# Binding the tryptophan loop and neighboring helix of uS19

A loop tryptophan marks this site on the target, small ribosomal subunit protein uS19 from Chlamydia felis. Beside it runs a helix of basic and hydrophobic residues.

Target sequence: MGRSLRKGPFVDHSLIKKVRAMNLLEKKAPIKTWSRRSMITPEMIGHTFEVHNGKKFLTVFVSETMVGHKLGEFSPTRMFKSHPVKKG

Starting minibinder, 75 residues: GEGEEEEEEEEEMENEELAKIIISLFMILARRYRRGEMSMREVRRKMRELLALVDDPRLYRRLKRIARAILRALQ

The two are predicted to dock like this:
Amino acid sequence: MGRSLRKGPFVDHSLIKKVRAMNLLEKKAPIKTWSRRSMITPEMIGHTFEVHNGKKFLTVFVSETMVGHKLGEFSPTRMFKSHPVKKG
Amino acid sequence: GEGEEEEEEEEEMENEELAKIIISLFMILARRYRRGEMSMREVRRKMRELLALVDDPRLYRRLKRIARAILRALQ
């Protein structure tokens, strides 16, 4: 059996609860979360998240094109620069 | 070990954030009631819906007490 064991995409319950609470009152205030591993779902479209990258929160606005990606893709743990640039 | 402790800390922080959100939404509901924008029945219903999102028993009991206190202050 391969790695595709028919498990659905992961969404942390802690994250989706916050989204649903905000949606109950139609509030779009920023939502802080530590759940970098959660998949972005349609319920999240139009929300702004502050996603912790292990050191600080990075702001992520969710649009339709981001559905299916993980939140952590937009809040990297490293601000890695593959081509180091010396500032003079 | 250390990875499990980090996940528990994140879960606690996530629960604390959920509580803050729900309390702020309770306060919004109270303001809407005082402004005549919602009925008491609607406020109670929304509070129940918000509380239904909470599965940690200690957090649920704390938030329920807060909701009751707010409702008493509105009446």

All structures are modeled, and every verdict on binding is computed from them, not measured. Each step ranks a variant against the working design, the best so far. Substitutions are always in the binder.

## Along the target helix and loop

Q: Binder Glu10 rests against target Trp34, and binder Leu50 against target Ala21 and Leu24. What does p.Glu10Val/p.Leu50Val do?

A: Predicted affinity falls, so the starting design stays. Val10 still meets the tryptophan, but Val50 only grazes target Leu24, suggesting that valine is too short there.

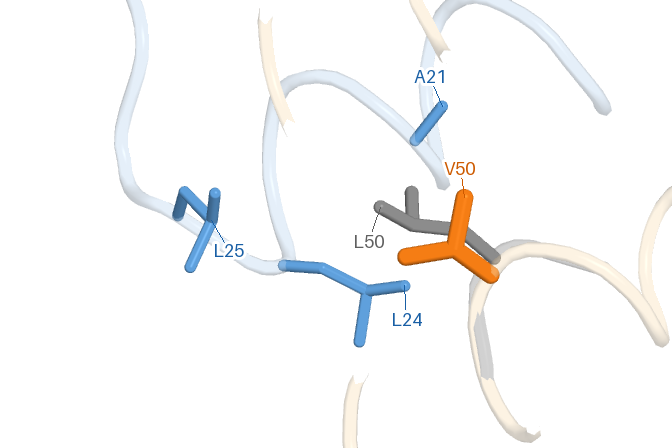
Binder p.Leu50Val, with the old side chain gray, the new one orange, and target Ala21, Leu24 and Leu25 blue. In every panel, a dashed line is a polar contact in that particular model; the text goes by what most predictions agree on, which may be fewer bonds.

Q: What about p.Leu18Met/p.Glu49Lys, where the leucine touches target Lys17 and Lys18, and the glutamate target Leu24?

A: The pair is predicted to improve binding and is carried forward. Both positions keep their partners, while binder Glu14 and Glu17 gain hydrogen bonds involving backbone atoms. The binder may sit more snugly, though neither substitution earns sole credit.

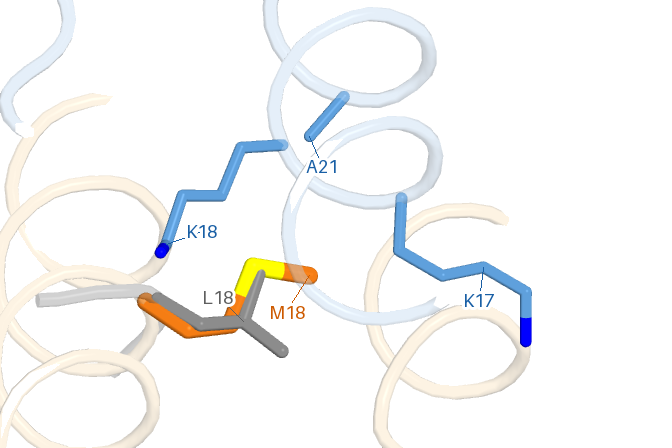
Binder p.Leu18Met beside target Lys17, Lys18 and Ala21.

Q: Binder Glu10 touches target Trp34, while binder Arg68 has no lasting target partner. How does p.Glu10Ile/p.Arg68Met fare?

A: The prediction is essentially unchanged, and the pair is set aside. Ile10 keeps the ring contact and Met68 makes none, so position 10 seems not to need a charge.

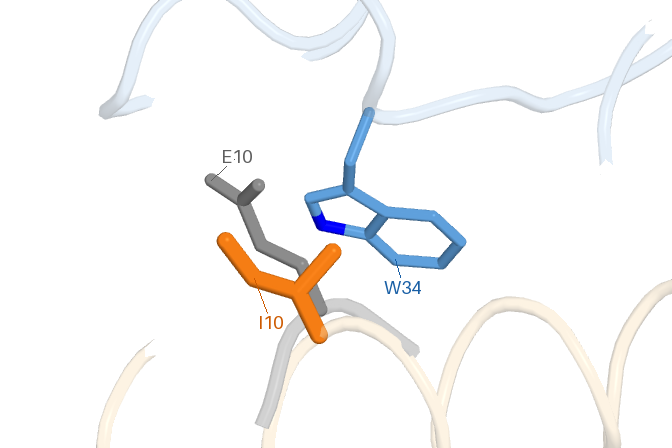
Binder p.Glu10Ile beside target Trp34.

Q: What follows from p.Glu7Trp/p.Ile28Met/p.Leu53Ile? The glutamate grazes target Arg37, the isoleucine meets target Leu25 and Lys27, and the leucine covers target Lys17, Arg20 and Ala21.

A: The variant comes out far behind in the prediction. Ile53 keeps those neighbors, Trp7 finds no stable partner, and Met28 loses target Lys27, which now lies near binder Arg31. Charge repulsion may contribute, as may isoleucine's different branching.

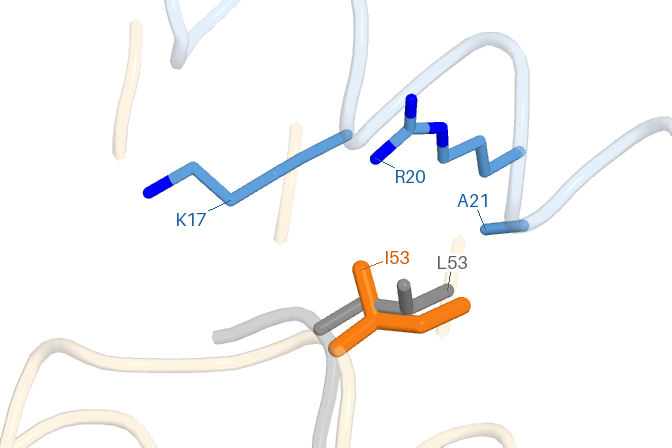
Binder p.Leu53Ile with target Lys17, Arg20 and Ala21.

## Around target Leu24 and Leu25

Q: Binder Lys46 skims target Leu24 and Leu25, while binder Lys64 and Arg68 lie outside the interface. What does p.Lys46Leu/p.Lys64Ser/p.Arg68Met change?

A: Predicted affinity holds about level, and nothing is kept. Leu46 settles against target Leu24, and binder Glu7 and Glu11 form salt bridges with target Lys7. Losing hydrogen bonds at binder Glu14 and Glu17 may offset this.

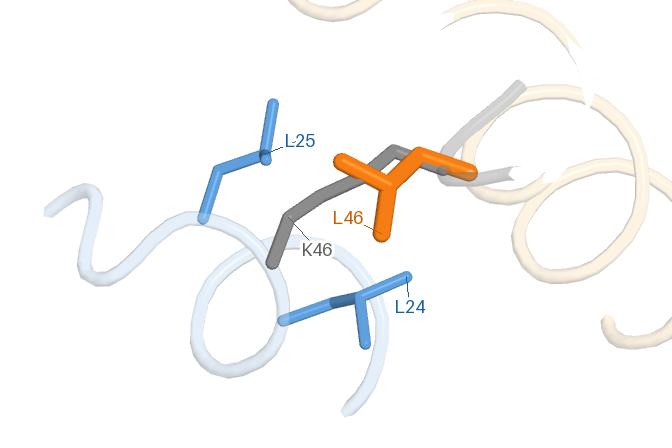
Binder p.Lys46Leu near target Leu24 and Leu25.

Q: How does p.Glu10Ile/p.Ile28Glu/p.Lys64Ser compare? The old glutamate touches target Trp34, the isoleucine target Leu25 and Lys27, and the lysine nothing consistently.

A: It is slightly favored by the calculation and becomes the working design. Ile10 stays on the tryptophan and Glu28 on target Leu25, while binder Leu25 gains target Met22. An acid near target Lys27 plausibly helps, although no salt bridge appears and that substitution is not tested alone.

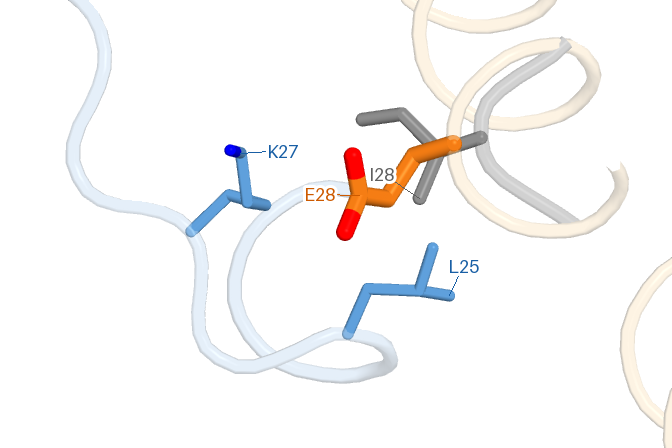
Binder p.Ile28Glu with target Leu25 and Lys27.

## The tryptophan loop and the central lysines

Q: What happens with p.Glu17Val/p.Leu25Ile/p.Leu53Lys? Binder Glu17 meets target Lys32 and Trp34; binder Leu25 spans target Ala21, Met22, Leu25 and Lys27; binder Leu53 touches target Arg20 and Ala21.

A: Predicted affinity falls sharply. The binder can no longer be placed reliably, so new contacts cannot be read. Lysine facing a basic helix and altered branching at a central leucine are both plausible causes.

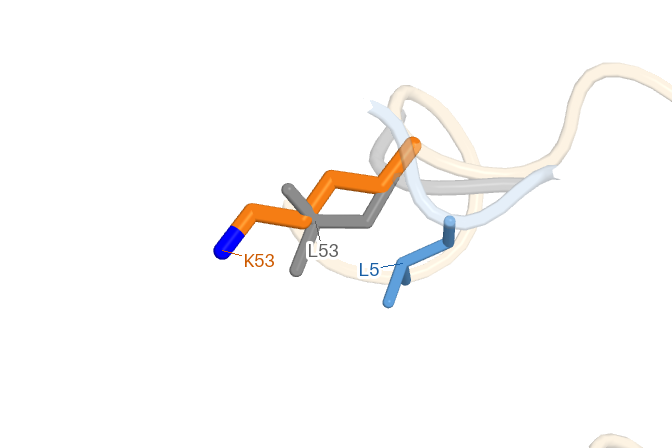
Binder p.Leu53Lys, with the old binder overlaid on the new pose and target Leu5 drawn.

Q: Binder Met13 and Glu17 share target Trp34, the latter also touching target Lys32, while binder Asn15 lacks a regular partner. What does p.Met13Phe/p.Asn15Asp/p.Glu17Trp do?

A: It is predicted to impair binding greatly. Phe13 keeps the ring contact, but Trp17 shifts to target Lys18, and binder Glu14 lets go of target Thr33 and Trp34. The added aromatic bulk may crowd the loop.

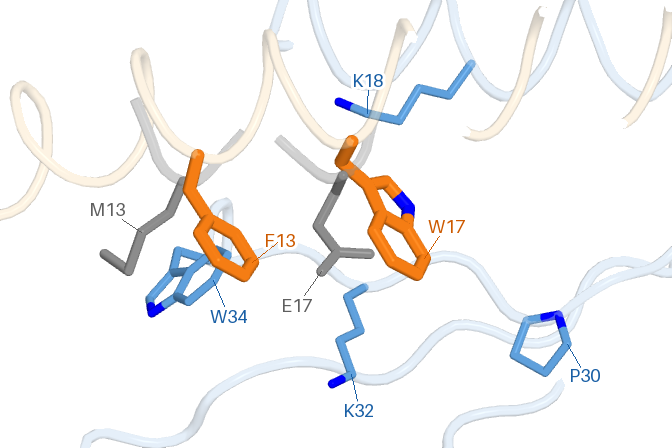
Binder p.Met13Phe/p.Glu17Trp among target Lys18, Pro30, Lys32 and Trp34.

Q: And p.Gly1His/p.Met13Arg/p.Met18Leu? Binder Gly1 is unengaged, binder Met13 lies on target Trp34, and binder Met18 on target Lys17 and Lys18.

A: This comes out slightly behind in the prediction. Arg13 and Leu18 retain their partners, while binder Leu25 loses target Met22 and binder Glu6 pairs with target Lys86. The contacts offer no clear explanation.

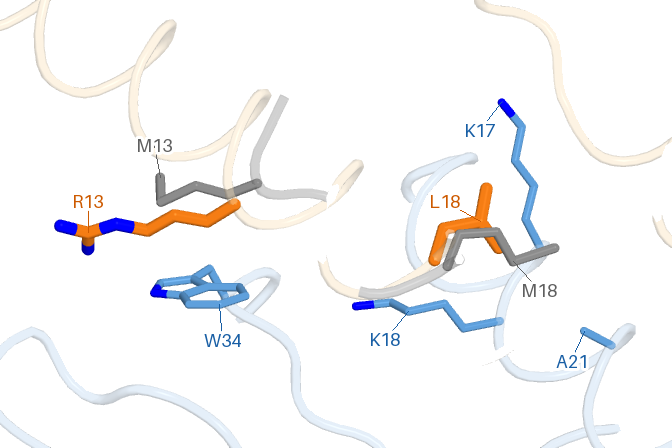
Binder p.Met13Arg/p.Met18Leu with target Lys17, Lys18, Ala21 and Trp34.

## Along the binder's first helix

Q: Neither binder Glu5 nor Ala19 reliably touches the target. What comes of p.Glu5Ser/p.Ala19Gly?

A: The calculation finds little difference, and the working design stands. The new residues also stay out of contact, which probably explains the tolerance.

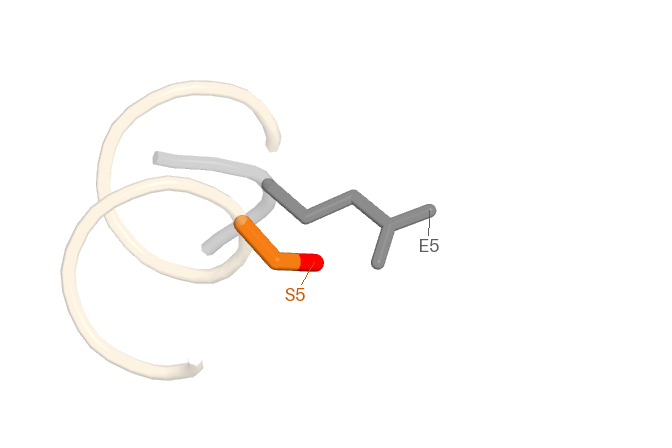
Binder p.Glu5Ser, with no target residue near enough to draw.

Q: How does p.Met18Leu/p.Ile21Glu/p.Glu28Trp fare? The methionine meets target Lys17 and Lys18, the isoleucine target Lys18 and Met22, and the glutamate target Leu25.

A: The set is predicted to diminish binding. Leu18 adds target Ser14 and Trp28 adds target Lys27, but Glu21 loses target Met22. A carboxylate probably suits that hydrophobic spot poorly.

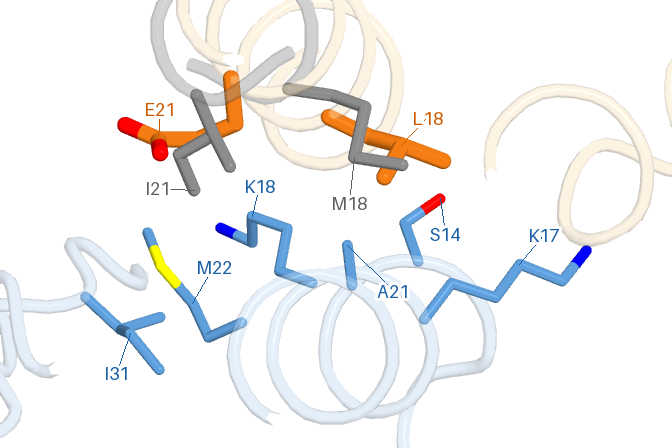
Binder p.Met18Leu/p.Ile21Glu with target Ser14, Lys17, Lys18, Ala21, Met22 and Ile31.

Q: What about p.Glu14Asp/p.Glu17Gln/p.Lys49Glu? Binder Glu14 forms a salt bridge with target Lys18 and hydrogen bonds with target Thr33 and the Trp34 backbone. Binder Glu17 touches target Lys32 and Trp34, and binder Lys49 target Leu24.

A: Predicted binding is about the same, so none is adopted. The shorter Asp14 keeps the salt bridge but bonds to target Ser14 instead. Gln17 bonds to the target Lys32 backbone, and Glu49 keeps its leucine contact. Preserving the charge at position 14 may be enough.

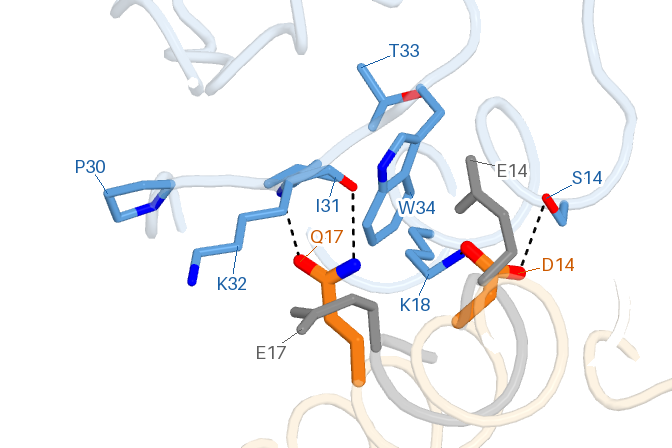
Binder p.Glu14Asp/p.Glu17Gln near target Ser14, Lys18, Lys32, Thr33 and Trp34.

Q: Binder Ile21 fits against target Lys18 and Met22, and binder Leu50 against target Ala21 and Leu24. What does p.Ile21Tyr/p.Leu50Tyr bring?

A: It is strongly disfavored by the calculation, which yields no trustworthy arrangement of the complex. One or both tyrosines may be too large for this closely packed surface.

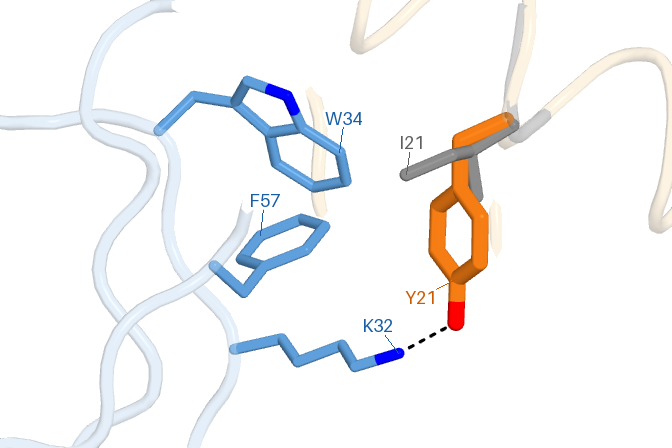
Binder p.Ile21Tyr, with the old binder overlaid on the new pose and target Lys32, Trp34 and Phe57 drawn.

Q: What results from p.Met18Leu/p.Ala19Gly/p.Arg32Lys? The methionine touches target Lys17 and Lys18, the alanine is unengaged, and the arginine leans on target Leu25 and bonds to its backbone.

A: Predicted affinity hardly moves, and the variant is left aside. Leu18 keeps both lysines, while binder Lys32 loses contact. Apparently leucine can serve at position 18, and the arginine's bond is dispensable.

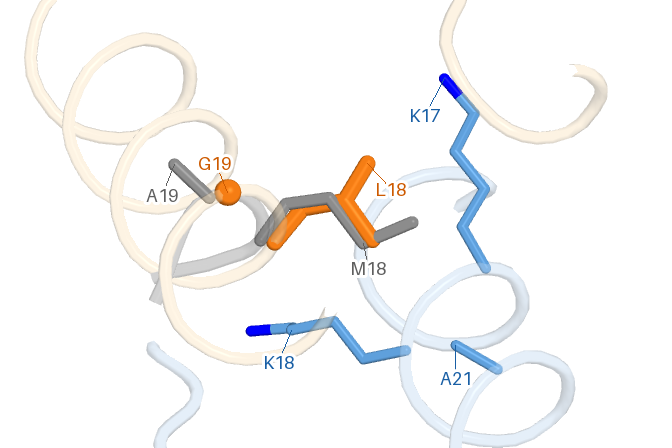
Binder p.Met18Leu/p.Ala19Gly beside target Lys17, Lys18 and Ala21.

## The polar loop contacts and the leucine patch

Q: Binder Glu17 touches target Lys32 and Trp34, whereas binder Ile23 and Ser24 have no persistent partners. How does p.Glu17Gln/p.Ile23Thr/p.Ser24Gly compare?

A: It roughly ties in the prediction and is not kept. Gln17 meets target Lys18 and bonds to the target Lys32 backbone, perhaps compensating as binder Glu14 loses its hydrogen bonds to target Thr33 and Trp34.

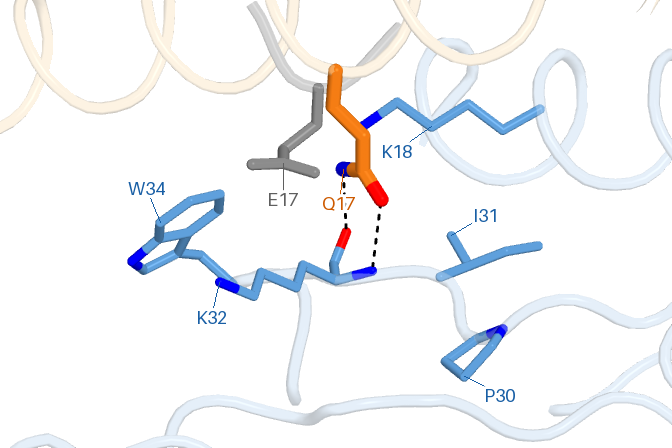
Binder p.Glu17Gln with target Lys18, Pro30, Ile31, Lys32 and Trp34.

Q: Binder Glu14 pairs with target Lys18 and bonds to target Thr33 and Trp34, while binder Leu50 covers target Ala21 and Leu24. What does p.Glu14Gln/p.Leu50Phe do?

A: Predicted affinity falls steeply. Gln14 touches the tryptophan and bonds to target Ser14 but cannot form the salt bridge, and Phe50 extends to target Leu25. Since aspartate is tolerated, the lost charge is a likely cause, though phenylalanine's bulk could also matter.

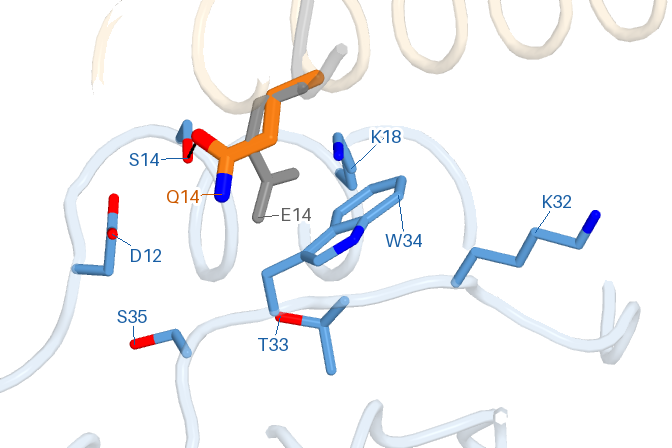
Binder p.Glu14Gln near target Ser14, Lys18, Thr33 and Trp34.

Q: And p.Met13Arg/p.Glu17Gln/p.Leu29Ala? The methionine rests on target Trp34, the glutamate on target Lys32 and Trp34, and the leucine on target Leu25.

A: The calculation disfavors it. Gln17 bonds to target Lys18 and Lys32, and Ala29 keeps its partner, but binder Arg13 and Ile10 both leave the tryptophan. Reduced hydrophobic cover may be responsible; both variants carrying Arg13 rank lower.

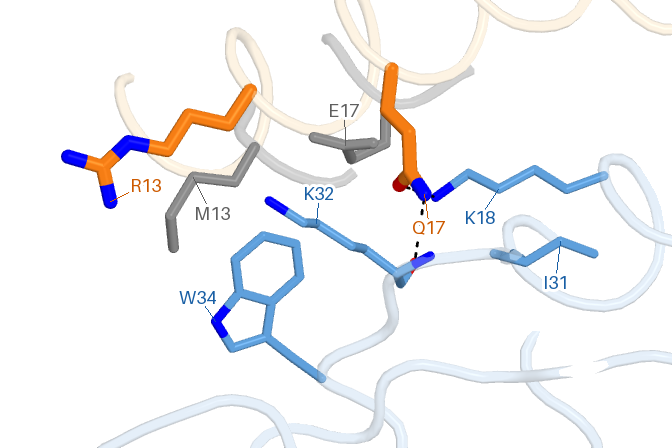
Binder p.Met13Arg/p.Glu17Gln with target Lys18, Ile31, Lys32 and Trp34.

Q: Binder Lys46 brushes target Leu24 and Leu25, while binder Glu5 and Tyr60 make no lasting contact. How does p.Glu5Ser/p.Lys46Leu/p.Tyr60Lys fare?

A: It is predicted to boost binding slightly and is carried forward. None of the new residues holds a target contact, though binder Glu14 and Glu17 gain hydrogen bonds to target Lys18 and Lys32, respectively. The effect is probably indirect.

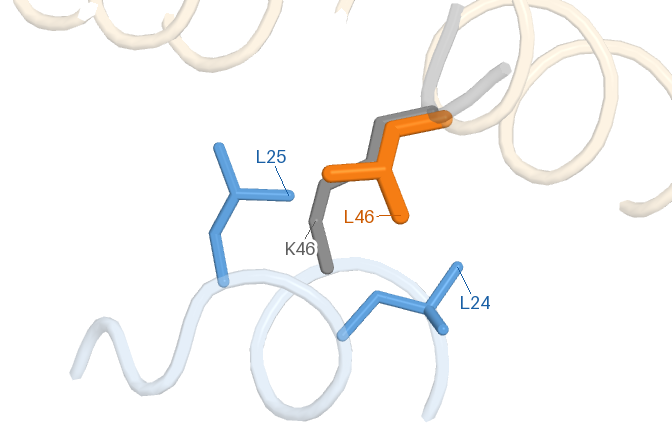
Binder p.Lys46Leu with target Leu24 and Leu25.

## The whole interface

The best design in the series carries p.Glu5Ser/p.Glu10Ile/p.Leu18Met/p.Ile28Glu/p.Lys46Leu/p.Glu49Lys/p.Tyr60Lys/p.Lys64Ser. It comes out far ahead of the start in the prediction, with a confidently modeled interface.

Final sequence: GEGESEEEEIEEMENEEMAKIIISLFMELARRYRRGEMSMREVRRLMRKLLALVDDPRLKRRLSRIARAILRALQ

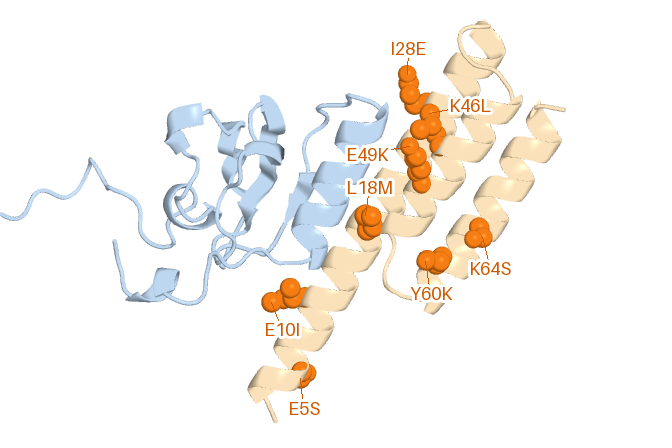
The final complex, with the target pale blue, the binder pale orange, and side chains that differ from the start as orange spheres.

The predictions favor a binder that lays medium-sized aliphatic side chains along the target helix. Binder Ile21, Leu25, Leu29, Leu50 and Leu53 together cover target Ala21, Met22, Leu24 and Leu25, while methionine or leucine at binder position 18 lies against the central lysines. At the loop, they favor hydrophobic cover for target Trp34, especially from binder Met13, and an acid at binder position 14 to pair with target Lys18. Binder position 17 accepts glutamate or glutamine.

Because the substitutions come in groups, the cautions are inferences. The predictions argue against aromatic bulk at binder positions 17, 21 and 50, shorter side chains at 29 and 50, new charges at 13, 21 and 53, and loss of the negative charge at 14.